Reshaping a nanobody against a winged helix protein

The target is a winged helix DNA-binding domain-containing protein from Bacillales.

Target sequence: MSDNLLDAIDDTIHAKARLGIMSLLMVHGECDFSFLRGELGLTEGNLGNHIRVLEEAAYIQVNKTFAGRRPKTICSPTQLGLDMFHQYIEGLEKIIQMARSMKKETE

Starting nanobody, numbered sequentially along the chain: EVQLVESGGGLVQPGGSLRLSCTASGMSDDWINMGWYRQAPGNQRELAATIFKNGVLDYADSVKGRFTISRDKNTVYLQMNSLKPEDTAVYYCHLKERVDEWDSVQYWGQGTQVTVSS

The predicted pose of the binder on its target:
């Protein structure tokens, strides 16, 4: 009751695209830009904007490297990014449990 | 022009300590992160430790608890304790800066050798 349920919902992660980016990074550890764009169905500009937001919050590292002569942008989560994602998931679990409790009572 | 001047590498016994420093001249107000990467022979360059502009620190799992990164203005330090033979590598100072709204640039030092004899 004294806890604000929304306090656990990290606005940096909660945006649809950024949740997708963070989720893929948690599964794969590292993802290149092309993989993220394809999996999430985002435009290049839109994905770039969301990556910038995550990098400025220090949730991810963004490094340019080369596969041969082809430039490649690699994203990986920082420890803060990992911690904040887990905290975000815990917050969602609380919401899910509340919803399940209410549904059970109305049956 | 940005220049990164590194110092502090050397030869040390396992369990020993070293402190690296790196001073960035020409650093802009729009920097993103600064720190160290390392590269052992035959391996890819990998993150060791970095500081973000907002003060967040990030460490490779292999160095957590043993390495400490810190920053004083345009100088970044890496205190390396409890050194192991697998820490043997060339350590590169790294600075990433935002050039404009969409672009960034990375700067690298020339590298300093750290050797931990077994």
């Amino acid at each position: 009751m004294s806890d604000n349920l929304l306090d656990a919902i990290d606005d940096t992660i909660h945006a649809k695209a950024r949740l997708g980016i963070m989720s893929l990074l948690m599964v794969h550890g590292e993802c290149d830009f092309s993989f993220l764009r394809g999996e999430l169905g985002l435009t290049e500009g839109n994905l770039g904007n969301h990556i910038r937001v995550l990098e400025e919050a220090a949730y991810i590292q963004v490094n340019k490297t080369f596969a041969g002569r082809r430039p490649k942008t690699i994203c990986s989560p920082t420890q803060l990014g990992l911690d904040m994602f887990h905290q975000y998931i815990e917050g969602l679990e609380k919401i899910i449990q509340m919803a399940r409790s209410m549904k059970k009572e109305t049956e | 022009e940005v220049q990164l001047v590194e110092s502090g590498g050397g030869l040390v016994q396992p369990g020993g300590s070293l402190r690296l420093s790196c001073t960035a001249s020409g650093m802009s107000d729009d920097w993103i992160n600064m720190g160290w990467y390392r590269q052992a022979p035959g391996n890819q360059r990998e993150l060791a430790a970095t500081i973000f502009k907002n003060g967040v620190l990030d460490y490779a799992d292999s160095v957590k608890g043993r390495f400490t990164i810190s920053r004083d203005k345009n100088t970044v330090y890496l205190q390396m304790n409890s050194l192991k033979p697998e820490d043997t590598a060339v350590y590169y100072c790294h600075l990433k800066e935002r050039v404009d709204e969409w672009d960034s640039v990375q700067y690298w030092g020339q590298g300093t050798q750290v050797t931990v004899s077994s």

All structures here are computer models, and every effect on binding is a prediction drawn from them rather than a measurement.

What happens when the nanobody's CDR2 takes F52Y and N54G? Phe52 rests against the target's Ala58, Gln61 and Thr78, while Asn54 hydrogen-bonds to the backbone of its Ala57. The design is predicted to bind much more weakly. It has no reliable docked position, so the added hydroxyl and the lost amide cannot be judged separately.

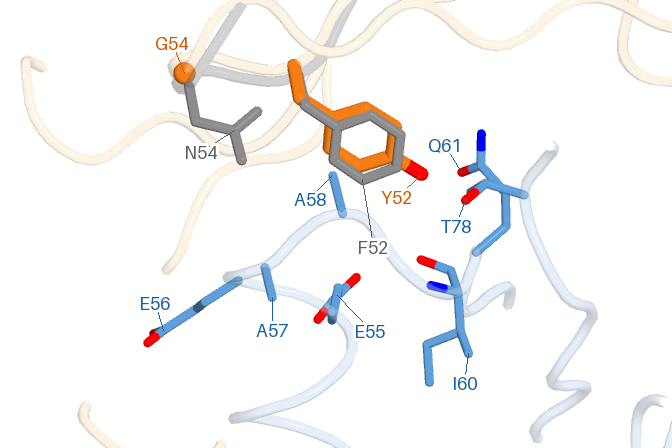
F52Y and N54G near the target's Ala57, Ala58, Gln61 and Thr78, with old side chains gray, new ones orange and target residues blue. In every panel, a dashed line is a polar contact in that particular model; the discussion ignores those that don't recur across predictions.

How about N54Q alone, which lengthens the amide side chain touching the target's Ala57 backbone? Predicted affinity is far lower, again without a dependable pose. The extra carbon may be hard to accommodate in this version of the interface.

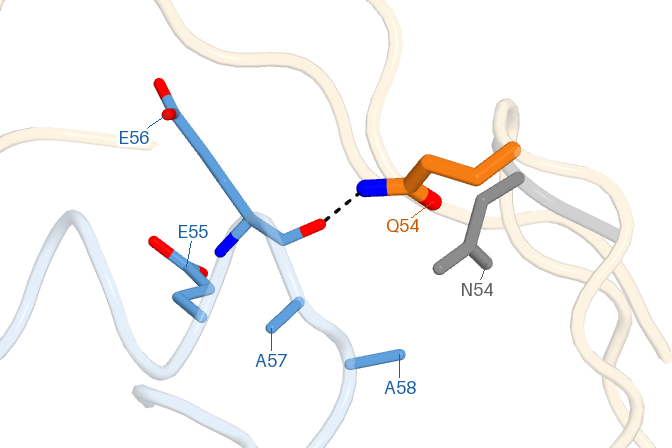
N54Q beside the target's Glu56 and Ala57.

What does D58N do in CDR2? Asp58 hydrogen-bonds to the target's Gln61 and Gln79 backbone, and leans on its Thr78. Predicted binding is improved, making this the current lead. Asn58 gives up Gln79 but keeps the other contacts. The nanobody's Tyr37 and Thr50 now bond to Gln61 too, while Phe52 slips off it. An amide both donates and accepts hydrogen bonds, which may help organize this neutral patch.

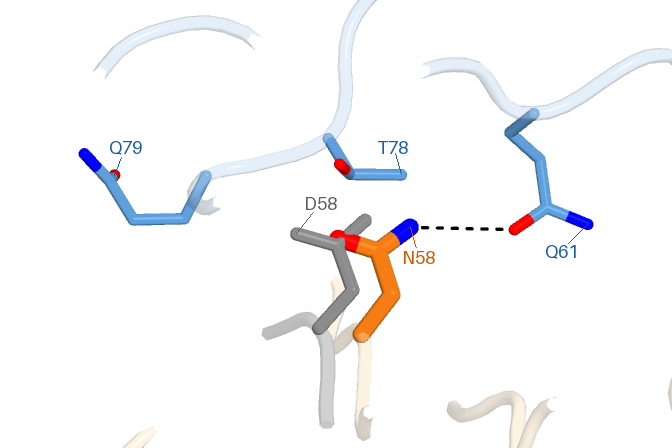
D58N with the target's Gln61, Thr78 and Gln79.

Is there room for I32F and S104R? In CDR1, Ile32 lies against the target's Glu55, and in CDR3, Ser104 grazes its Lys64. Predicted binding is sharply reduced, and the model cannot settle on a complex. A bulky ring or a positive charge near lysine could be responsible.

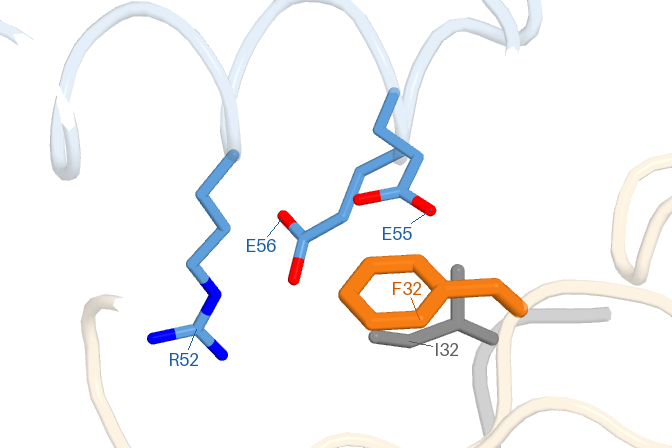
I32F near the target's Arg52, Glu55 and Glu56.

What comes of E101D and Q106D in CDR3? Glu101 bonds through its backbone to the target's Arg52, and Gln106 only brushes the target's Lys64. This design is predicted to bind more tightly and becomes the current lead. Asp101 keeps the backbone bond, the backbones of Trp102 and Asp103 join it at Arg52, and Asp106 forms a salt bridge with Lys64. Both charge pairing and a better seated loop are plausible contributors.

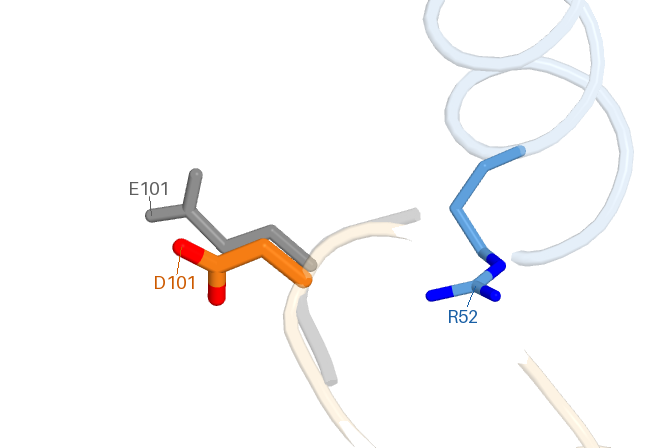
E101D beside the target's Arg52.

How do F52L, V56T and D101L fare together? Phe52 now touches the target's Glu55, Ala58 and Thr78, Val56 sits on its Ala58 and Leu80, and Asp101 holds its Arg52 through the backbone. Predicted affinity drops steeply. No trustworthy pose emerges, leaving open whether the altered CDR2 packing or the lost CDR3 charge matters more.

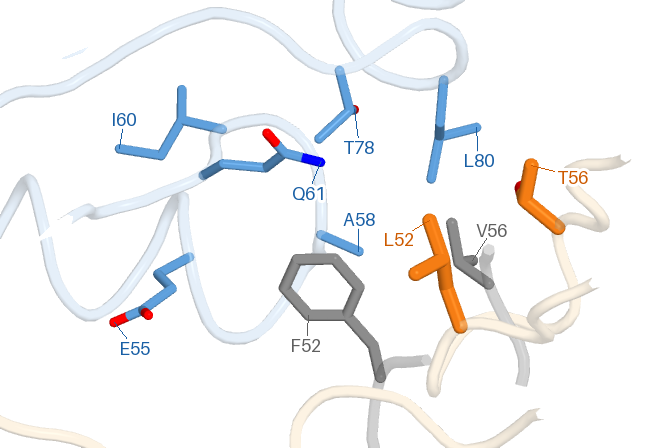
F52L and V56T facing the target's Glu55, Ala58, Thr78 and Leu80.

What if N54Q comes with K96H and W102D? Asn54 bonds to the target's Ala57 backbone. In CDR3, Lys96 makes a salt bridge with the target's Glu55 and bonds to its Val62 backbone, while Trp102 covers its Gly45 and Asn49 and makes a backbone bond to Arg52. Predicted binding is improved, and all three substitutions enter the current lead.

Gln54 now reaches the target's Glu56 backbone, His96 hydrogen-bonds to Glu55, and Asp102 hardly touches anything. Although some contacts disappear, the nanobody's Asn33 gains a bond to Glu55, and Tyr37 bonds to the backbone of the target's Val62 and Lys64. That closer fit along the strand may explain the gain, but no single substitution can claim it. The effect of N54Q evidently depends on its surroundings.

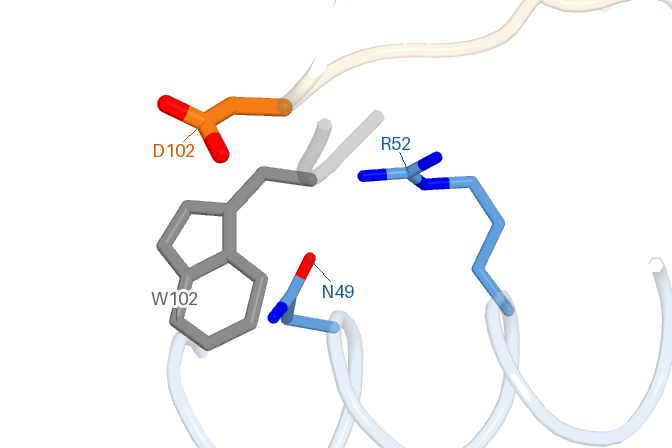
W102D near the target's Asn49 and Arg52, with the earlier nanobody overlaid on the new pose.

What about changing CDR3's charges with R98E and D106N? Arg98 pairs with the target's Glu56 but also lies near its positive Arg52, and Asp106 pairs with its Lys64. The result is predicted to bind far more weakly, with no convincing placement. Giving up these salt bridges, and putting an acid near Glu56, probably outweighs any relief from repulsion.

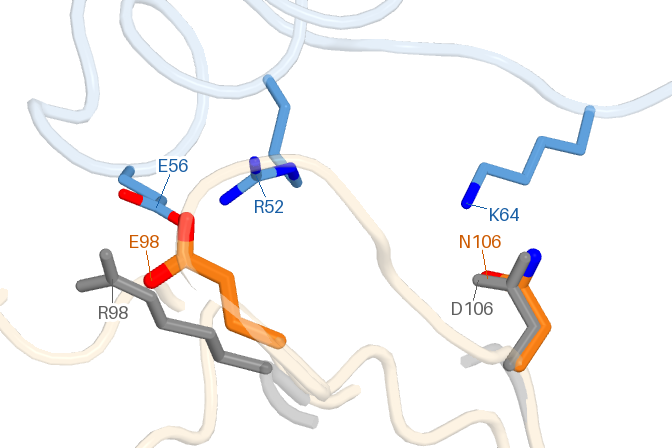
R98E and D106N with the target's Arg52, Glu56 and Lys64, overlaid on the earlier pose.

Do D100S and D102N make a difference? In CDR3, Asp100 has no persistent partner, and Asp102 skims the target's Asn49 and Arg52. Predicted binding is essentially unchanged, and the current lead stays. The replacements are just as detached, suggesting that neither charge is needed.

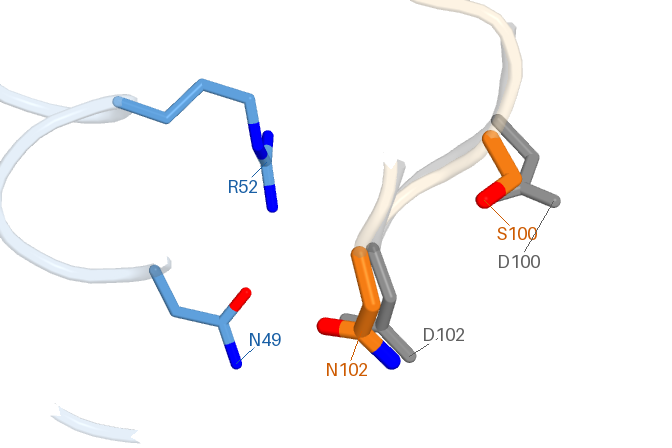
D100S and D102N near the target's Asn49 and Arg52.

Where do T50L and S104E take the design? Thr50 in CDR2 both packs against and hydrogen-bonds to the target's Gln61, while Ser104 is in faint contact with its Arg52. Predicted affinity is much lower. Leu50 keeps the packing but cannot make the bond, and Glu104 ends up near the target's like-charged Glu55. Either could drive the accompanying shift in pose, which breaks the bonds from Asn33 to Glu55 and from Tyr37 to Val62.

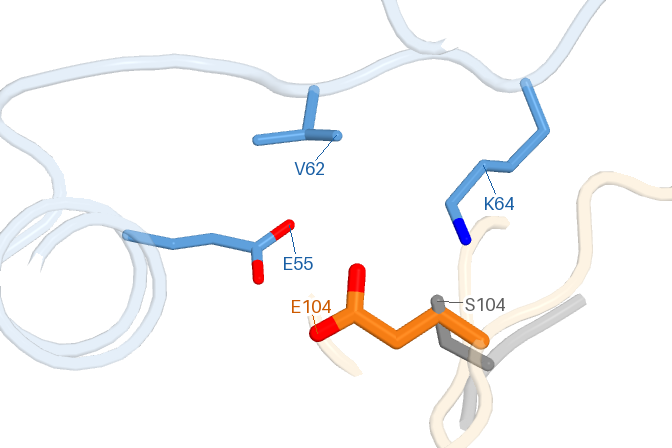
S104E near the target's Glu55, Val62 and Lys64, with the earlier nanobody overlaid on the new pose.

How does the interface respond to I32Y and D102E? Ile32 rests on the target's Glu55 and Glu56, and Asp102 lies loosely by its Asn49 and Arg52. Predicted binding is greatly reduced. Tyr32 touches the same glutamates and Glu102 remains peripheral, so the contacts offer little explanation, though both designs with a ring at position 32 have fared poorly.

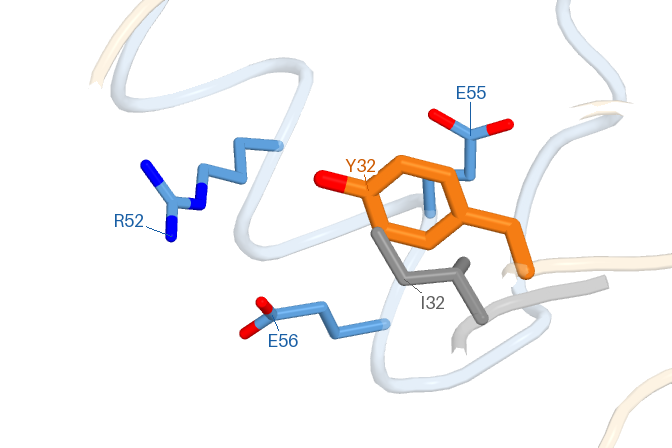
I32Y against the target's Glu55 and Glu56.

What is the effect of H96Q, at the histidine that hydrogen-bonds to the target's Glu55? The nanobody is predicted to bind more weakly. Gln96 still makes that bond, but Asn33 loses its own to Glu55. The more rigid histidine may hold the glutamate where both partners can reach it.

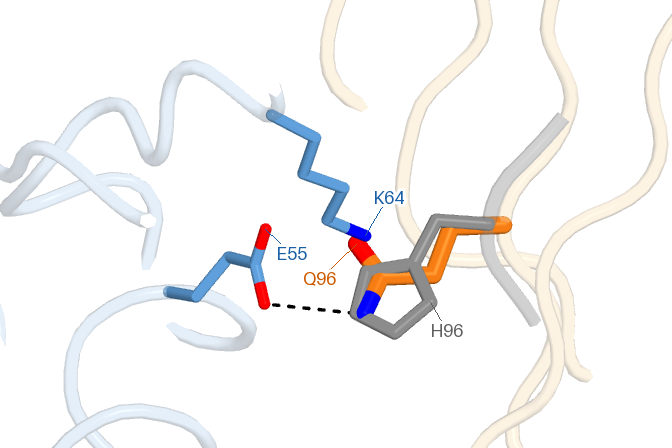
H96Q with the target's Glu55 and Lys64.

What follows from F52W, Q54F and R98K? Phe52 lies on the target's Ala58, Gln61 and Thr78, Gln54 bonds to its Glu56 backbone, and Arg98 pairs with the Glu56 side chain. Predicted affinity falls a long way. Trp52 preserves the packing and adds a bond to the target's Glu55 backbone, but Phe54 cannot replace the glutamine's bond, and Lys98 loses the salt bridge while staying near the target's Arg52. Letting go of Glu56 is a likely cost.

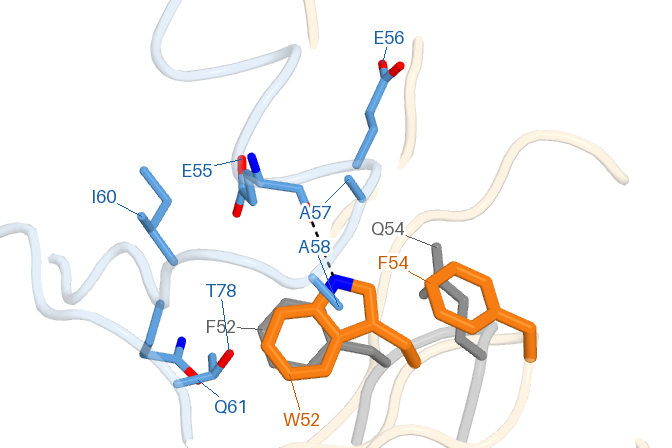
F52W and Q54F around the target's Glu55, Glu56, Ala58, Gln61 and Thr78.

And F52L with V56T, leaving Asp101 in place? Phe52 and Val56 together cover the target's Ala58, Gln61, Thr78 and Leu80. The design is predicted to bind much more weakly and docks differently. Leu52 touches only the target's Ala57 and Ala58, and Thr56 has no lasting contact. This patch seems to need more nonpolar surface than the pair provides.

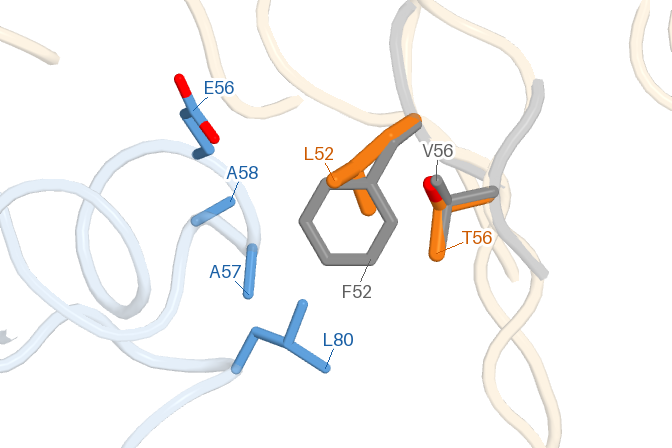
F52L and V56T near the target's Ala57, Ala58 and Leu80, with the earlier nanobody overlaid on the new pose.

What if the bulk is redistributed with F52N and V56W, along with D102T? Phe52 and Val56 meet the target around its Ala58 and Thr78, while Asp102 only grazes its Asn49 and Arg52. Predicted binding is severely reduced, and the placement is uncertain. A large ring at 56 may be no substitute for one at 52, though these changes are not separated.

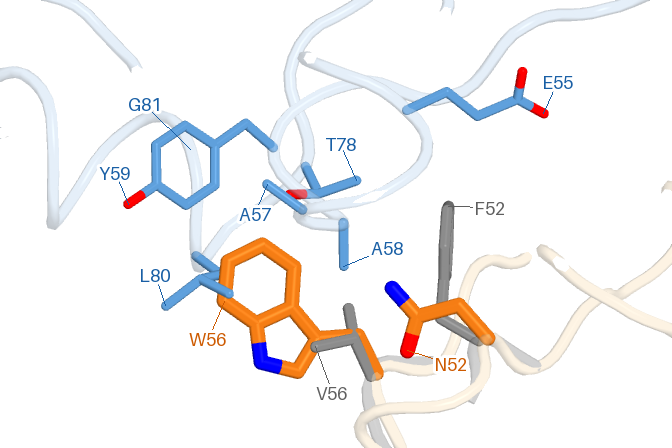
F52N and V56W near the target's Ala58, Thr78 and Leu80, overlaid on the earlier pose.

What does D101F do, given that Asp101 bonds to the target's Arg52 through its backbone? Predicted affinity is far lower. Phe101 packs against the arginine, but the backbone bond goes, as do the bonds from Asn33 to the target's Glu55 and from Tyr37 to its Val62. The aspartate may help position the loop, with effects well beyond its own contact.

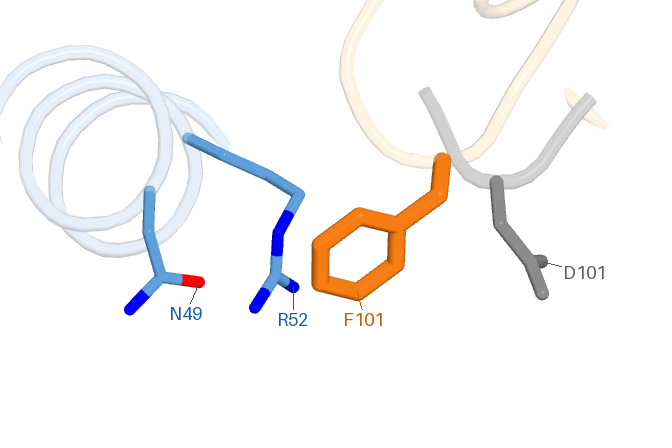
D101F near the target's Asn49 and Arg52, with the earlier nanobody overlaid on the new pose.

How do N33F, D102G and D103N play out? Asn33 in CDR1 hydrogen-bonds to the target's Glu55, and both aspartates lightly touch its Arg52. Predicted binding is much reduced. Gly102 gains a backbone bond to Arg52 and Asn103 stays marginal, while Phe33 makes only glancing contacts. The framework's Tyr37 and Arg45 lose their bonds to the target's Val62 and Thr65, perhaps because the ring disturbs the fit along that strand.

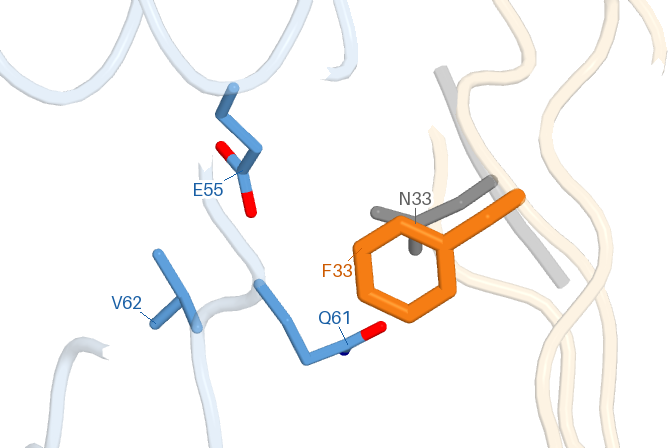
N33F beside the target's Glu55, Gln61 and Val62.

What happens with F52H, D100S and D101R? Phe52 spans the target's Ala58, Gln61 and Thr78, Asp100 has no steady partner, and Asp101 makes its backbone bond to the target's Arg52. This design is predicted to bind far more weakly. Ser100 stays free, and Arg101 keeps the bond but brings a like charge. His52 bonds to the target's Glu55 and Glu56 backbone yet leaves Gln61 and Thr78, and the nanobody's Leu47 and Thr50 also lose Gln61. The new bonds probably fail to repay that lost packing.

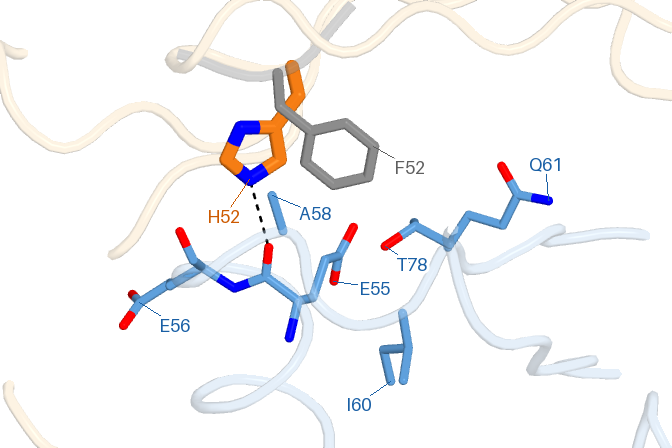
F52H among the target's Glu55, Glu56, Ala58, Gln61 and Thr78.

The best design overall carries N54Q, D58N, K96H, E101D, W102D and Q106D. It is predicted to bind much more tightly than the starting nanobody, with a confidently modelled interface.

Final sequence: EVQLVESGGGLVQPGGSLRLSCTASGMSDDWINMGWYRQAPGNQRELAATIFKQGVLNYADSVKGRFTISRDKNTVYLQMNSLKPEDTAVYYCHLHERVDDDDSVDYWGQGTQVTVSS

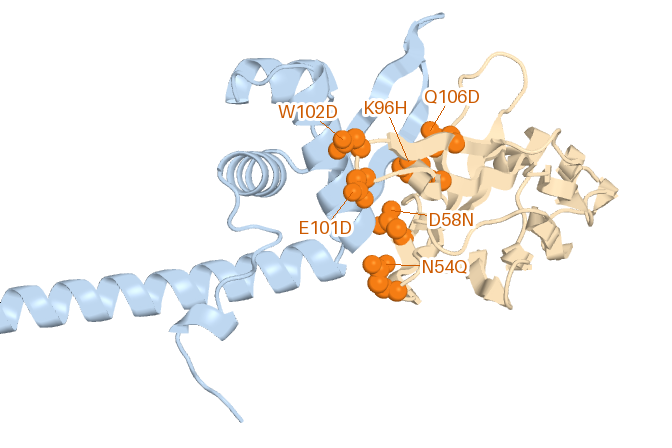
The final complex, with the target pale blue, the nanobody pale orange and the substituted side chains as orange spheres.

Against this target, the predictions favor nonpolar cover for its Ala58, Thr78 and Leu80, supplied by the nanobody's Phe52 and Val56. They favor neutral hydrogen-bonding partners for its Gln61, here Thr50 and Asn58, and for its Glu55, here Asn33 and His96. The target's Glu56 is served by Gln54 at its backbone and Arg98 at its side chain, with Ile32 packed alongside. Aspartates at nanobody positions 101 and 106 suit the target's Arg52 and Lys64, while the framework's Tyr37 bonds along its strand. Positions 100 and 102 tolerate the small polar pair Ser and Asn.

The predictions discourage replacing Phe52 or Val56, putting aromatic rings at 32 or 33, placing charged residues at 104, and giving up the salt bridges at 98 and 106, although all of these were tried only in combinations. The most direct warnings, from single substitutions in the later designs, are against glutamine at 96 and phenylalanine at 101.